Designing a Minibinder for an Rhs Family Protein

How does a small protein grip a surface where oily side chains lie among charged ones? Covering the oily groups frees them from water, but burying a charge without a partner is costly. Our target, an Rhs family protein from Enterobacterales (possibly a single domain), poses this problem to a helical binder of 65 residues. All structures and outcomes here are computed predictions, not experimental results.

The target sequence: MPDPLGIQGGENLYAYVKNPLSWIDPIGLKGGLNPYGYAHNPSKWVDPYGLAGGVGNKGDANLKQTGGRQVLDPDSLAGWEKAPKFYDKIRADPTDIPTIATNTGWKESHIARIKDHVFFKEHQLRDGIGRFDADPEIVNSWERLKRGDHVKSDFDLLRHEYFESRFEGIFRTDYDTAHKAAVRSGRDWNP

The starting binder: DDDDEFDKDFLKDALKYAIIFMKEKKKKGEISEEELEDIFDNILKELAKLGGDDESKDLIKILFQ

Predicted complex (target, then binder):
Amino acid sequence: MPDPLGIQGGENLYAYVKNPLSWIDPIGLKGGLNPYGYAHNPSKWVDPYGLAGGVGNKGDANLKQTGGRQVLDPDSLAGWEKAPKFYDKIRADPTDIPTIATNTGWKESHIARIKDHVFFKEHQLRDGIGRFDADPEIVNSWERLKRGDHVKSDFDLLRHEYFESRFEGIFRTDYDTAHKAAVRSGRDWNP
Amino acid sequence: DDDDEFDKDFLKDALKYAIIFMKEKKKKGEISEEELEDIFDNILKELAKLGGDDESKDLIKILFQ
Repeated sequence: MPDPLGIQGGENLYAYVKNPLSWIDPIGLKGGLNPYGYAHNPSKWVDPYGLAGGVGNKGDANLKQTGGRQVLDPDSLAGWEKAPKFYDKIRADPTDIPTIATNTGWKESHIARIKDHVFFKEHQLRDGIGRFDADPEIVNSWERLKRGDHVKSDFDLLRHEYFESRFEGIFRTDYDTAHKAAVRSGRDWNP
Repeated sequence: DDDDEFDKDFLKDALKYAIIFMKEKKKKGEISEEELEDIFDNILKELAKLGGDDESKDLIKILFQ
């Protein structure tokens, strides 16, 4: 099979193949967590506040999804299709690092490291070297951190990504190893 | 103080799982000799930064088993 290195030359689809679950699964298949479009009403994500607010303030739909305002719908194709443009905006934003640091109390250098890890750095992924695929959940979390209306899972994101970044940098491993280490150390992220 | 605790706790956890995953990869034959030496050297370098507290000593024992 003649597929040695010719693919790296510019037909490299590693970015699309490296996370087929994020391109295919977020809406349906592996989101078995989403057989009803779980945003639909498995009580848990709406119920912590949906039942309490089920009366007059349905217009406050900003609390679905385990709390936290969303700019992209991570349960829709549209949300996933828009995420890359938001990643481009984030990459171009010169103000988010100091703003997030102020809002969270984290050092700017740590926020800068996280931004580089998530949005810029090329990682050793299962499919090859490349940036992470754009994820609307990460867009939503980053935007909440900028606005200052972040929730607990957004701190979980910061801890998760910082650990991965340090781990990869210190030990020069592939992404999967760093990710497993972050999770096993209790630094998981569940938006 | 926040920086010291933040970096130190992360470093200890990172070292723990680097040692665990290095040993797992070695046992499974999933790591080259060059990669193993590189990770081992970086583990030793980072262990030296911890200054020999009890958790560091436990990690050293695990590393050399």

Every mutation is made in the binder, and each mutant is built on and compared with the baseline, the best design so far.

What is your view: do glutamate in place of Asp9, serine in place of Ala14 and glutamate in place of Ile43 improve predicted binding?

Prediction: No, they make it worse. Ala14, on the first helix, nestles against target Phe163, Phe167 and Phe171, whereas serine keeps only Phe163. On the second helix, position 43 moves from target Phe171 to Ile170. Position 9 grazes target Arg187 either way. Polar groups probably suit this aromatic patch poorly, though the mutations cannot be judged separately.

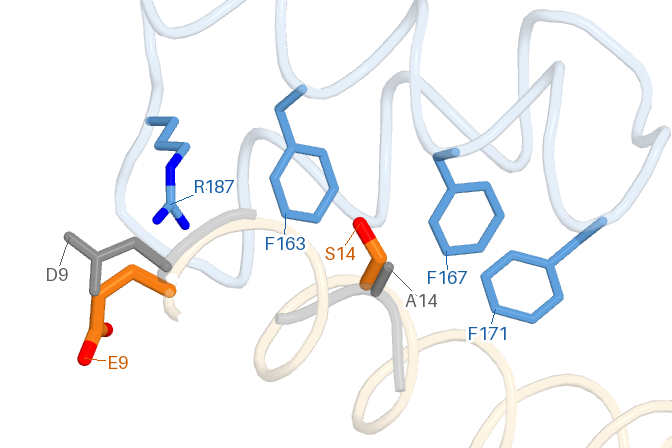
Serine in place of Ala14 and glutamate in place of Asp9, with old side chains gray, new ones orange, and target Phe163, Phe167, Phe171 and Arg187 blue. Here and below, any dashes link polar atoms that lie close in one sampled model; a bond that most other predictions lack is treated as absent in the text.

Are phenylalanine in place of Asp3 and tyrosine in place of Phe21 likely to make the binder stickier?

Prediction: No, binding is likely about unchanged, and the baseline stays. At the start of the first helix, Asp3 gives up its salt bridge to target Lys107, but the binder shifts and its Asp4 takes over. Tyr21 keeps target Thr177 while losing Lys180 and Ala181, and binder Glu24 pairs with target Arg184. The gains may offset the losses.

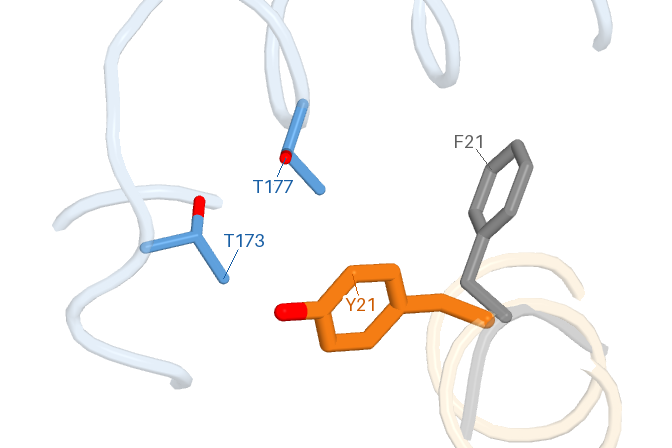
Tyrosine in place of Phe21, overlaid beside target Thr173 and Thr177.

Tyrosine in place of Ala14 and tryptophan in place of Ile43: keep or toss?

Prediction: Toss; binding worsens greatly. Both original side chains rest on target Phe171, with Ala14 also against Phe163 and Phe167. The mutant has no reliable bound arrangement, so its contacts are unknown. Plausibly, large rings cannot fit where the helices approach the target so closely.

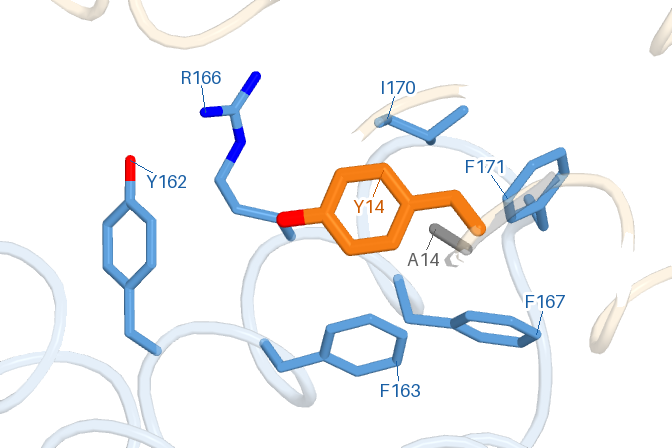
Tyrosine in place of Ala14, with target residues including Phe163, Phe167 and Phe171.

Would you expect valine in place of Phe6 and tyrosine in place of Asp13 to help the binder stick?

Prediction: No, binding becomes far worse. In the baseline's first helix, Phe6 lies against target His110 and Tyr162, while Asp13 touches target Ser185 and pairs with Arg187. The mutant cannot be placed with confidence. Losing the ring, the charge or both could be responsible.

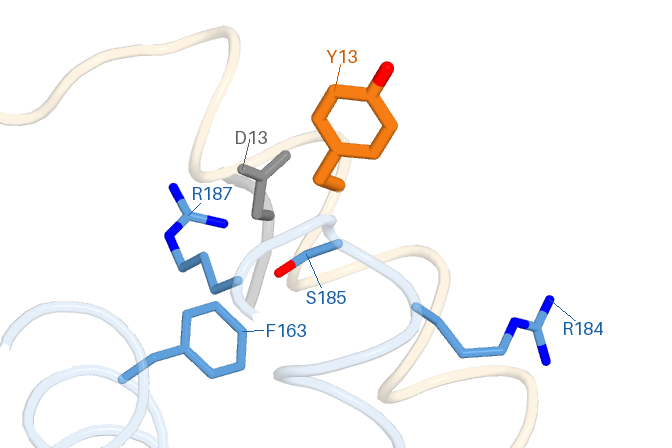
Tyrosine in place of Asp13, laid onto the baseline's pose near target Phe163, Arg184, Ser185 and Arg187.

Is the binder likely to be stickier with histidine in place of Asp7 and arginine in place of Phe21?

Prediction: No, likely much less sticky. These first-helix mutations remove the acid paired with target Arg166 and the ring lying on target Thr177, Lys180 and Ala181. No dependable pose emerges, but a more positive helix may be unwelcome among the target's basic side chains.

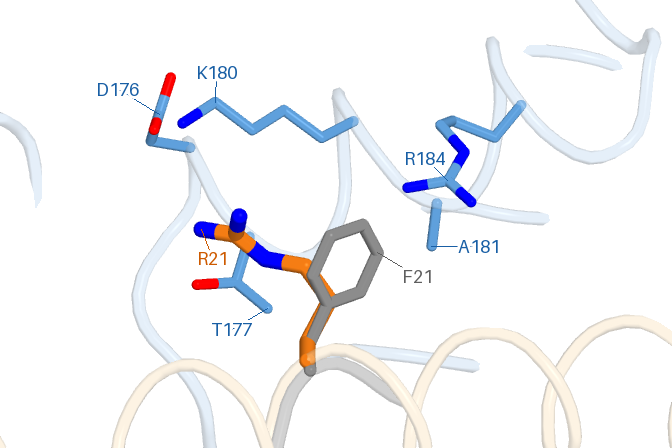
Arginine in place of Phe21, laid onto the baseline's pose near target Thr177, Lys180, Ala181 and Arg184.

Threonine in place of Glu30 and leucine in place of Glu35: do we keep them or toss them?

Prediction: Keep; binding improves, and this mutant becomes the baseline. Neither glutamate has a steady target partner, nor does Thr30 in its loop. Leu35, on the second helix, now leans on target Arg172, whose hydrocarbon stem can accept a nonpolar neighbor. The binder also shifts, bringing its Phe10 onto target Phe167 and Phe171. Leucine offers the visible explanation, but it is not tested alone.

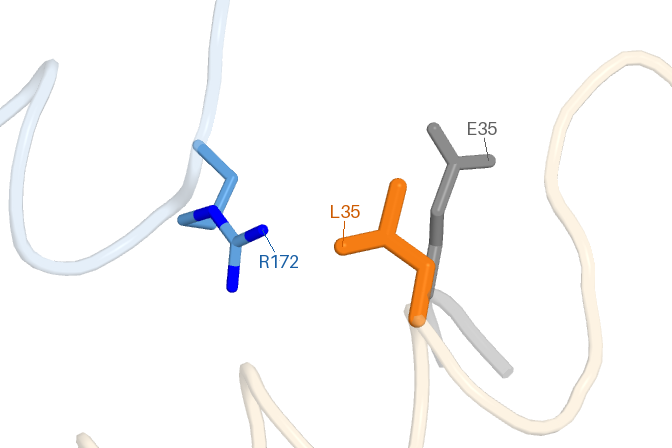
Leucine in place of Glu35, overlaid beside target Arg172.

What do you think: do tryptophan in place of Phe10 and valine in place of Leu44 strengthen modelled binding?

Prediction: No, they weaken it. On the first helix, Trp10 retains target Phe163, Arg166 and Ile170 but loses Phe167 and Phe171. On the second, the shorter Val44 no longer reaches target Leu5 and Tyr14. Either loss could matter, and a bigger ring need not touch more of the target.

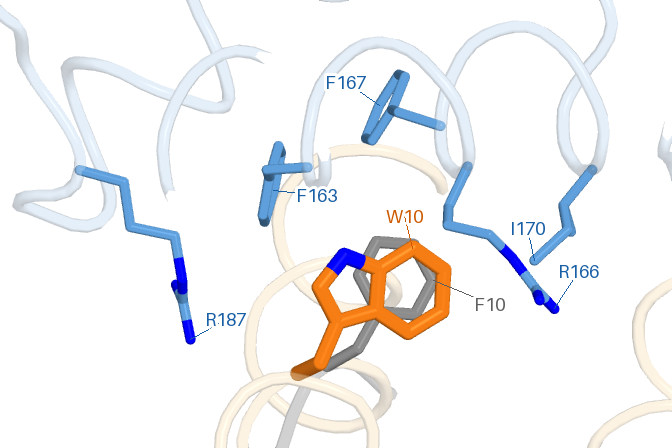
Tryptophan in place of Phe10, overlaid near target Phe163, Arg166, Phe167 and Ile170.

Are isoleucine in place of Tyr17 and methionine in place of Leu63 likely to give a stickier binder?

Prediction: Yes, likely stickier, so both join the baseline. Ile17 keeps the first helix against target Phe167, Ala181 and Arg184 and adds Ser185. On the third helix, position 63 trades target Trp23 for Phe171. Binder Asp7 gains a hydrogen bond to target Tyr162, although binder Phe10 slips off Phe167 and Phe171. A better nonpolar fit at either mutated position may explain the gain.

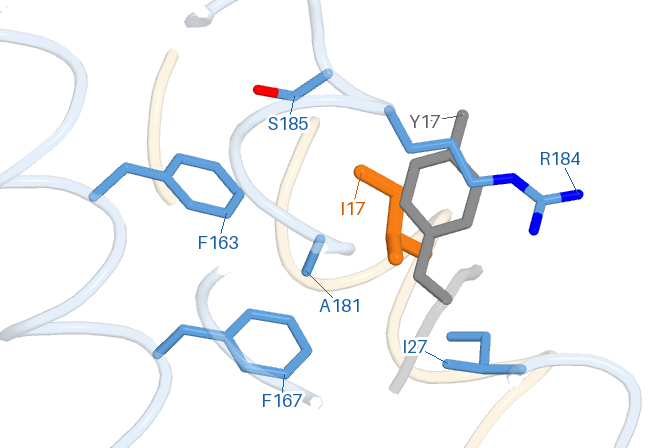
Isoleucine in place of Tyr17, overlaid near target Phe167, Ala181, Arg184 and Ser185.

Glutamate in place of Asp3 and alanine in place of Lys25: keep or toss?

Prediction: Toss; binding worsens. Glu3 preserves the charge but loses the salt bridge to target Lys107 and only brushes His110. At the far end of that helix, Lys25 has no steady partner, and alanine merely skims target Pro26 and Ile27. The lost bridge may matter because, unlike in the Phe3 mutant, nothing replaces it, but other contacts also disappear as the binder moves.

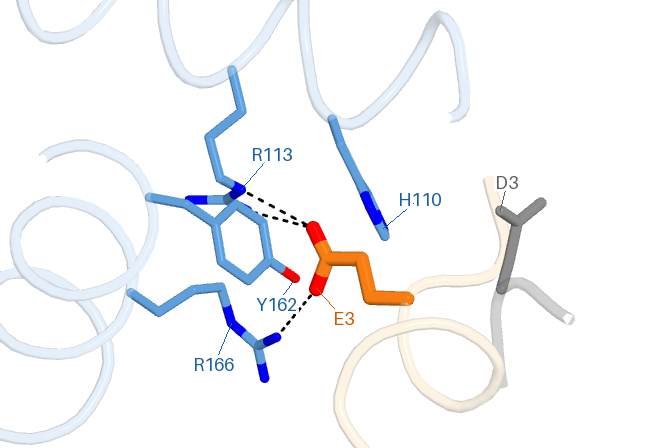
Glutamate in place of Asp3, overlaid near target His110, Arg113, Tyr162 and Arg166.

In your view, do leucine in place of Asp4, glutamine in place of Asp7 and valine in place of Ile43 improve predicted binding?

Prediction: Yes, they do, and all three enter the baseline. Asp7 has a salt bridge to target Arg166 and a hydrogen bond to Tyr162; Gln7 hydrogen-bonds to both and also to His110. Its longer amide, able to donate and accept, seems suited to this polar cluster. Val43 stays on target Phe171, and position 4 still has no steady partner. Credit belongs to the set.

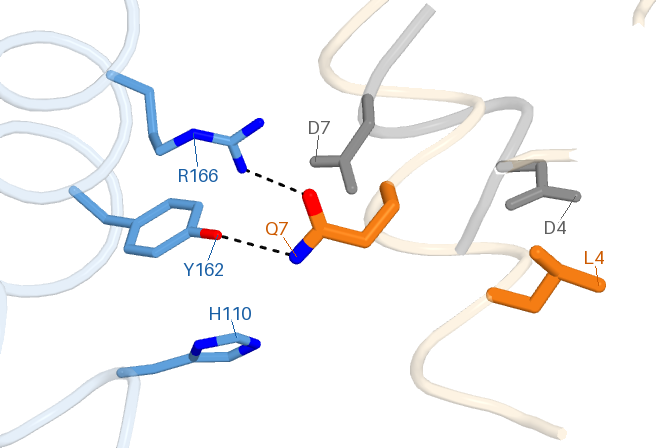
Glutamine in place of Asp7 and leucine in place of Asp4, with target His110, Tyr162 and Arg166.

Should we expect a stickier binder from tryptophan in place of Glu33 and glutamine in place of Asp38?

Prediction: No, binding is likely much the same, so neither is carried forward. On the second helix, Trp33 reaches target Val17 where glutamate has no lasting contact. Gln38 turns a salt bridge with target Arg172 into a hydrogen bond. These effects may cancel, or both may be small.

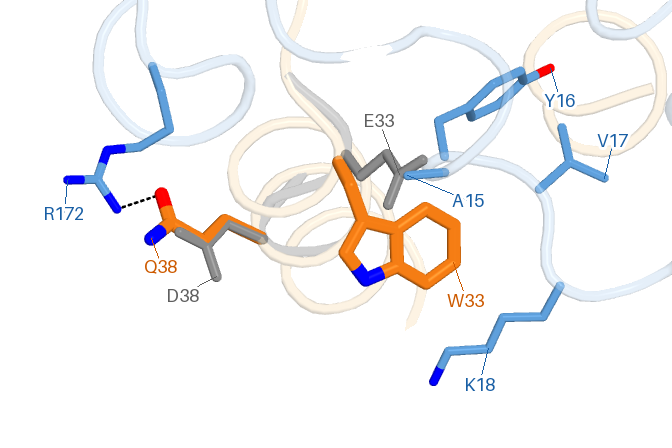
Tryptophan in place of Glu33 and glutamine in place of Asp38, overlaid near target Val17 and Arg172.

Isoleucine in place of Glu46 and tyrosine in place of Phe64: would you keep or toss these?

Prediction: Toss; binding worsens sharply. Glu46 pairs with target Arg166 and rests on Ile170, whereas isoleucine touches target Leu13 instead. Along the same second helix, binder Leu35, Ile39 and Asn42 also lose contacts. Position 64, on the third helix, has no steady partner either way. Glu46 may therefore anchor its helix, though the pair leaves that unproven.

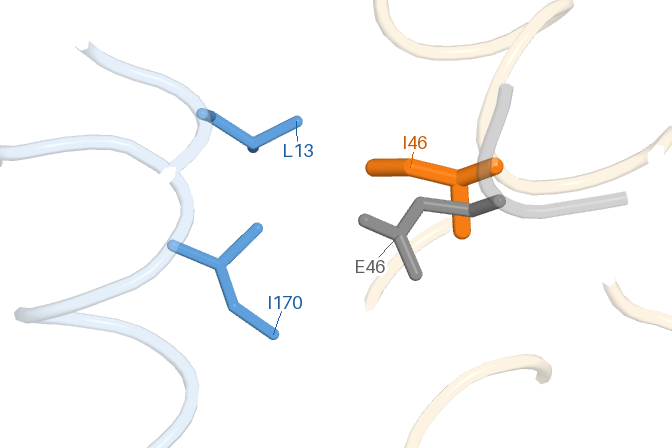
Isoleucine in place of Glu46, overlaid near target Leu13 and Ile170.

Do you expect tyrosine in place of Phe6 and asparagine in place of Asp41 to make the binder stick better?

Prediction: No, binding stays roughly where it is, and the baseline stands. Phe6 touches target Trp106, His110 and Tyr162, while tyrosine keeps only Tyr162. Position 41, on the second helix, remains without a steady contact. Set beside the Val6 mutant, this suggests that having a ring matters more than its exact contacts.

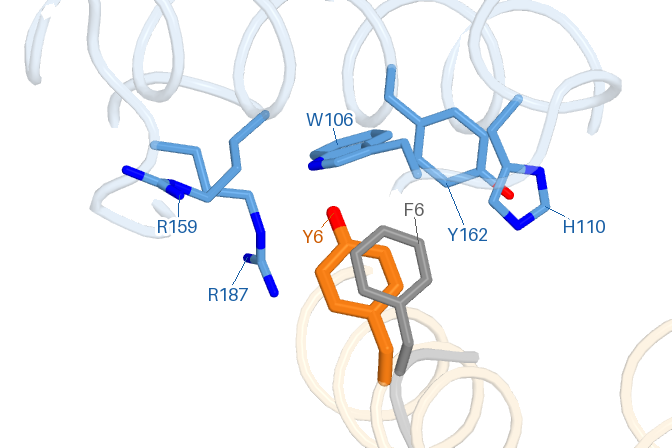
Tyrosine in place of Phe6, with target residues including Trp106, His110 and Tyr162.

Are isoleucine in place of Leu15 and isoleucine in place of Asn42 likely to add stickiness?

Prediction: No, the binder is likely less sticky. On the first helix, Leu15 sits against target Phe171, which Ile15 only grazes. On the second, Ile42 touches target Ile170 and Phe171 but cannot make asparagine's hydrogen bond to the Ile170 backbone. Binder Ala14, Leu35 and Ile39 lose contacts too. Extra nonpolar surface apparently does not repay the lost fit and bonding.

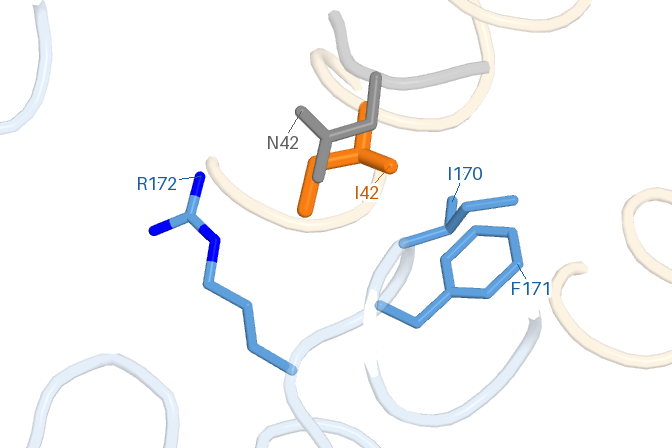
Isoleucine in place of Asn42, overlaid near target Ile170, Phe171 and Arg172.

Valine in place of Asp41, aspartate in place of Glu46 and arginine in place of Lys61: keep or toss?

Prediction: Toss; binding worsens. Asp46 holds the salt bridge to target Arg166 but no longer rests on Ile170, suggesting that length matters along with charge. Position 41 and the third helix's position 61 have no steady partners before or after, so contacts cannot explain any part they play.

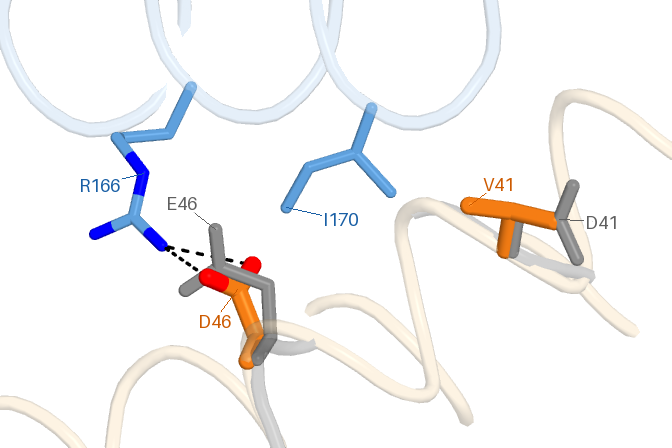
Aspartate in place of Glu46 and valine in place of Asp41, overlaid near target Arg166 and Ile170.

The best design overall carries Leu4, Gln7, Ile17, Thr30, Leu35, Val43 and Met63. It is predicted to bind far better than the start, with a confidently modelled interface.

Its sequence: DDDLEFQKDFLKDALKIAIIFMKEKKKKGTISEELLEDIFDNVLKELAKLGGDDESKDLIKIMFQ

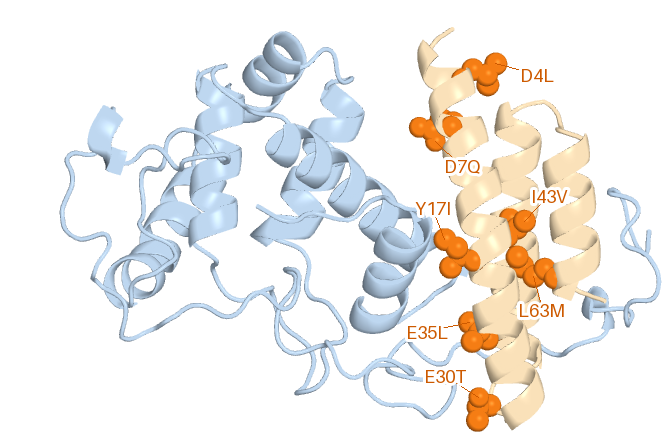
The whole final complex, with the target pale blue, the binder pale orange and side chains that differ from the start as orange spheres.

So what does this target want? The predictions favor a closely fitted nonpolar face over target Phe163, Phe167, Ile170 and Phe171. The binder supplies small Ala14 and Ala18, aromatic Phe10, and aliphatic Leu15, Ile17, Ile39, Val43 and Met63, with rings at positions 6 and 21 flanking the patch.

Around that face, they favor polar groups with suitable reach: binder Asp3 for target Lys107, Gln7 for target His110, Tyr162 and Arg166, Asp13 for target Arg187, Asn42 for the target's Ile170 backbone, and Glu46 for target Arg166. Binder Leu35 and a polar residue at 38 share target Arg172.

Because the mutations come in groups, the cautions are inferences. The predictions favor avoiding bulky or polar residues at binder positions 14 and 43, tryptophan at 10, a positive charge at 21, shorter side chains at 44 and 46, and the loss of the ring at 6, the amide at 42 or the acids at 13 and 46.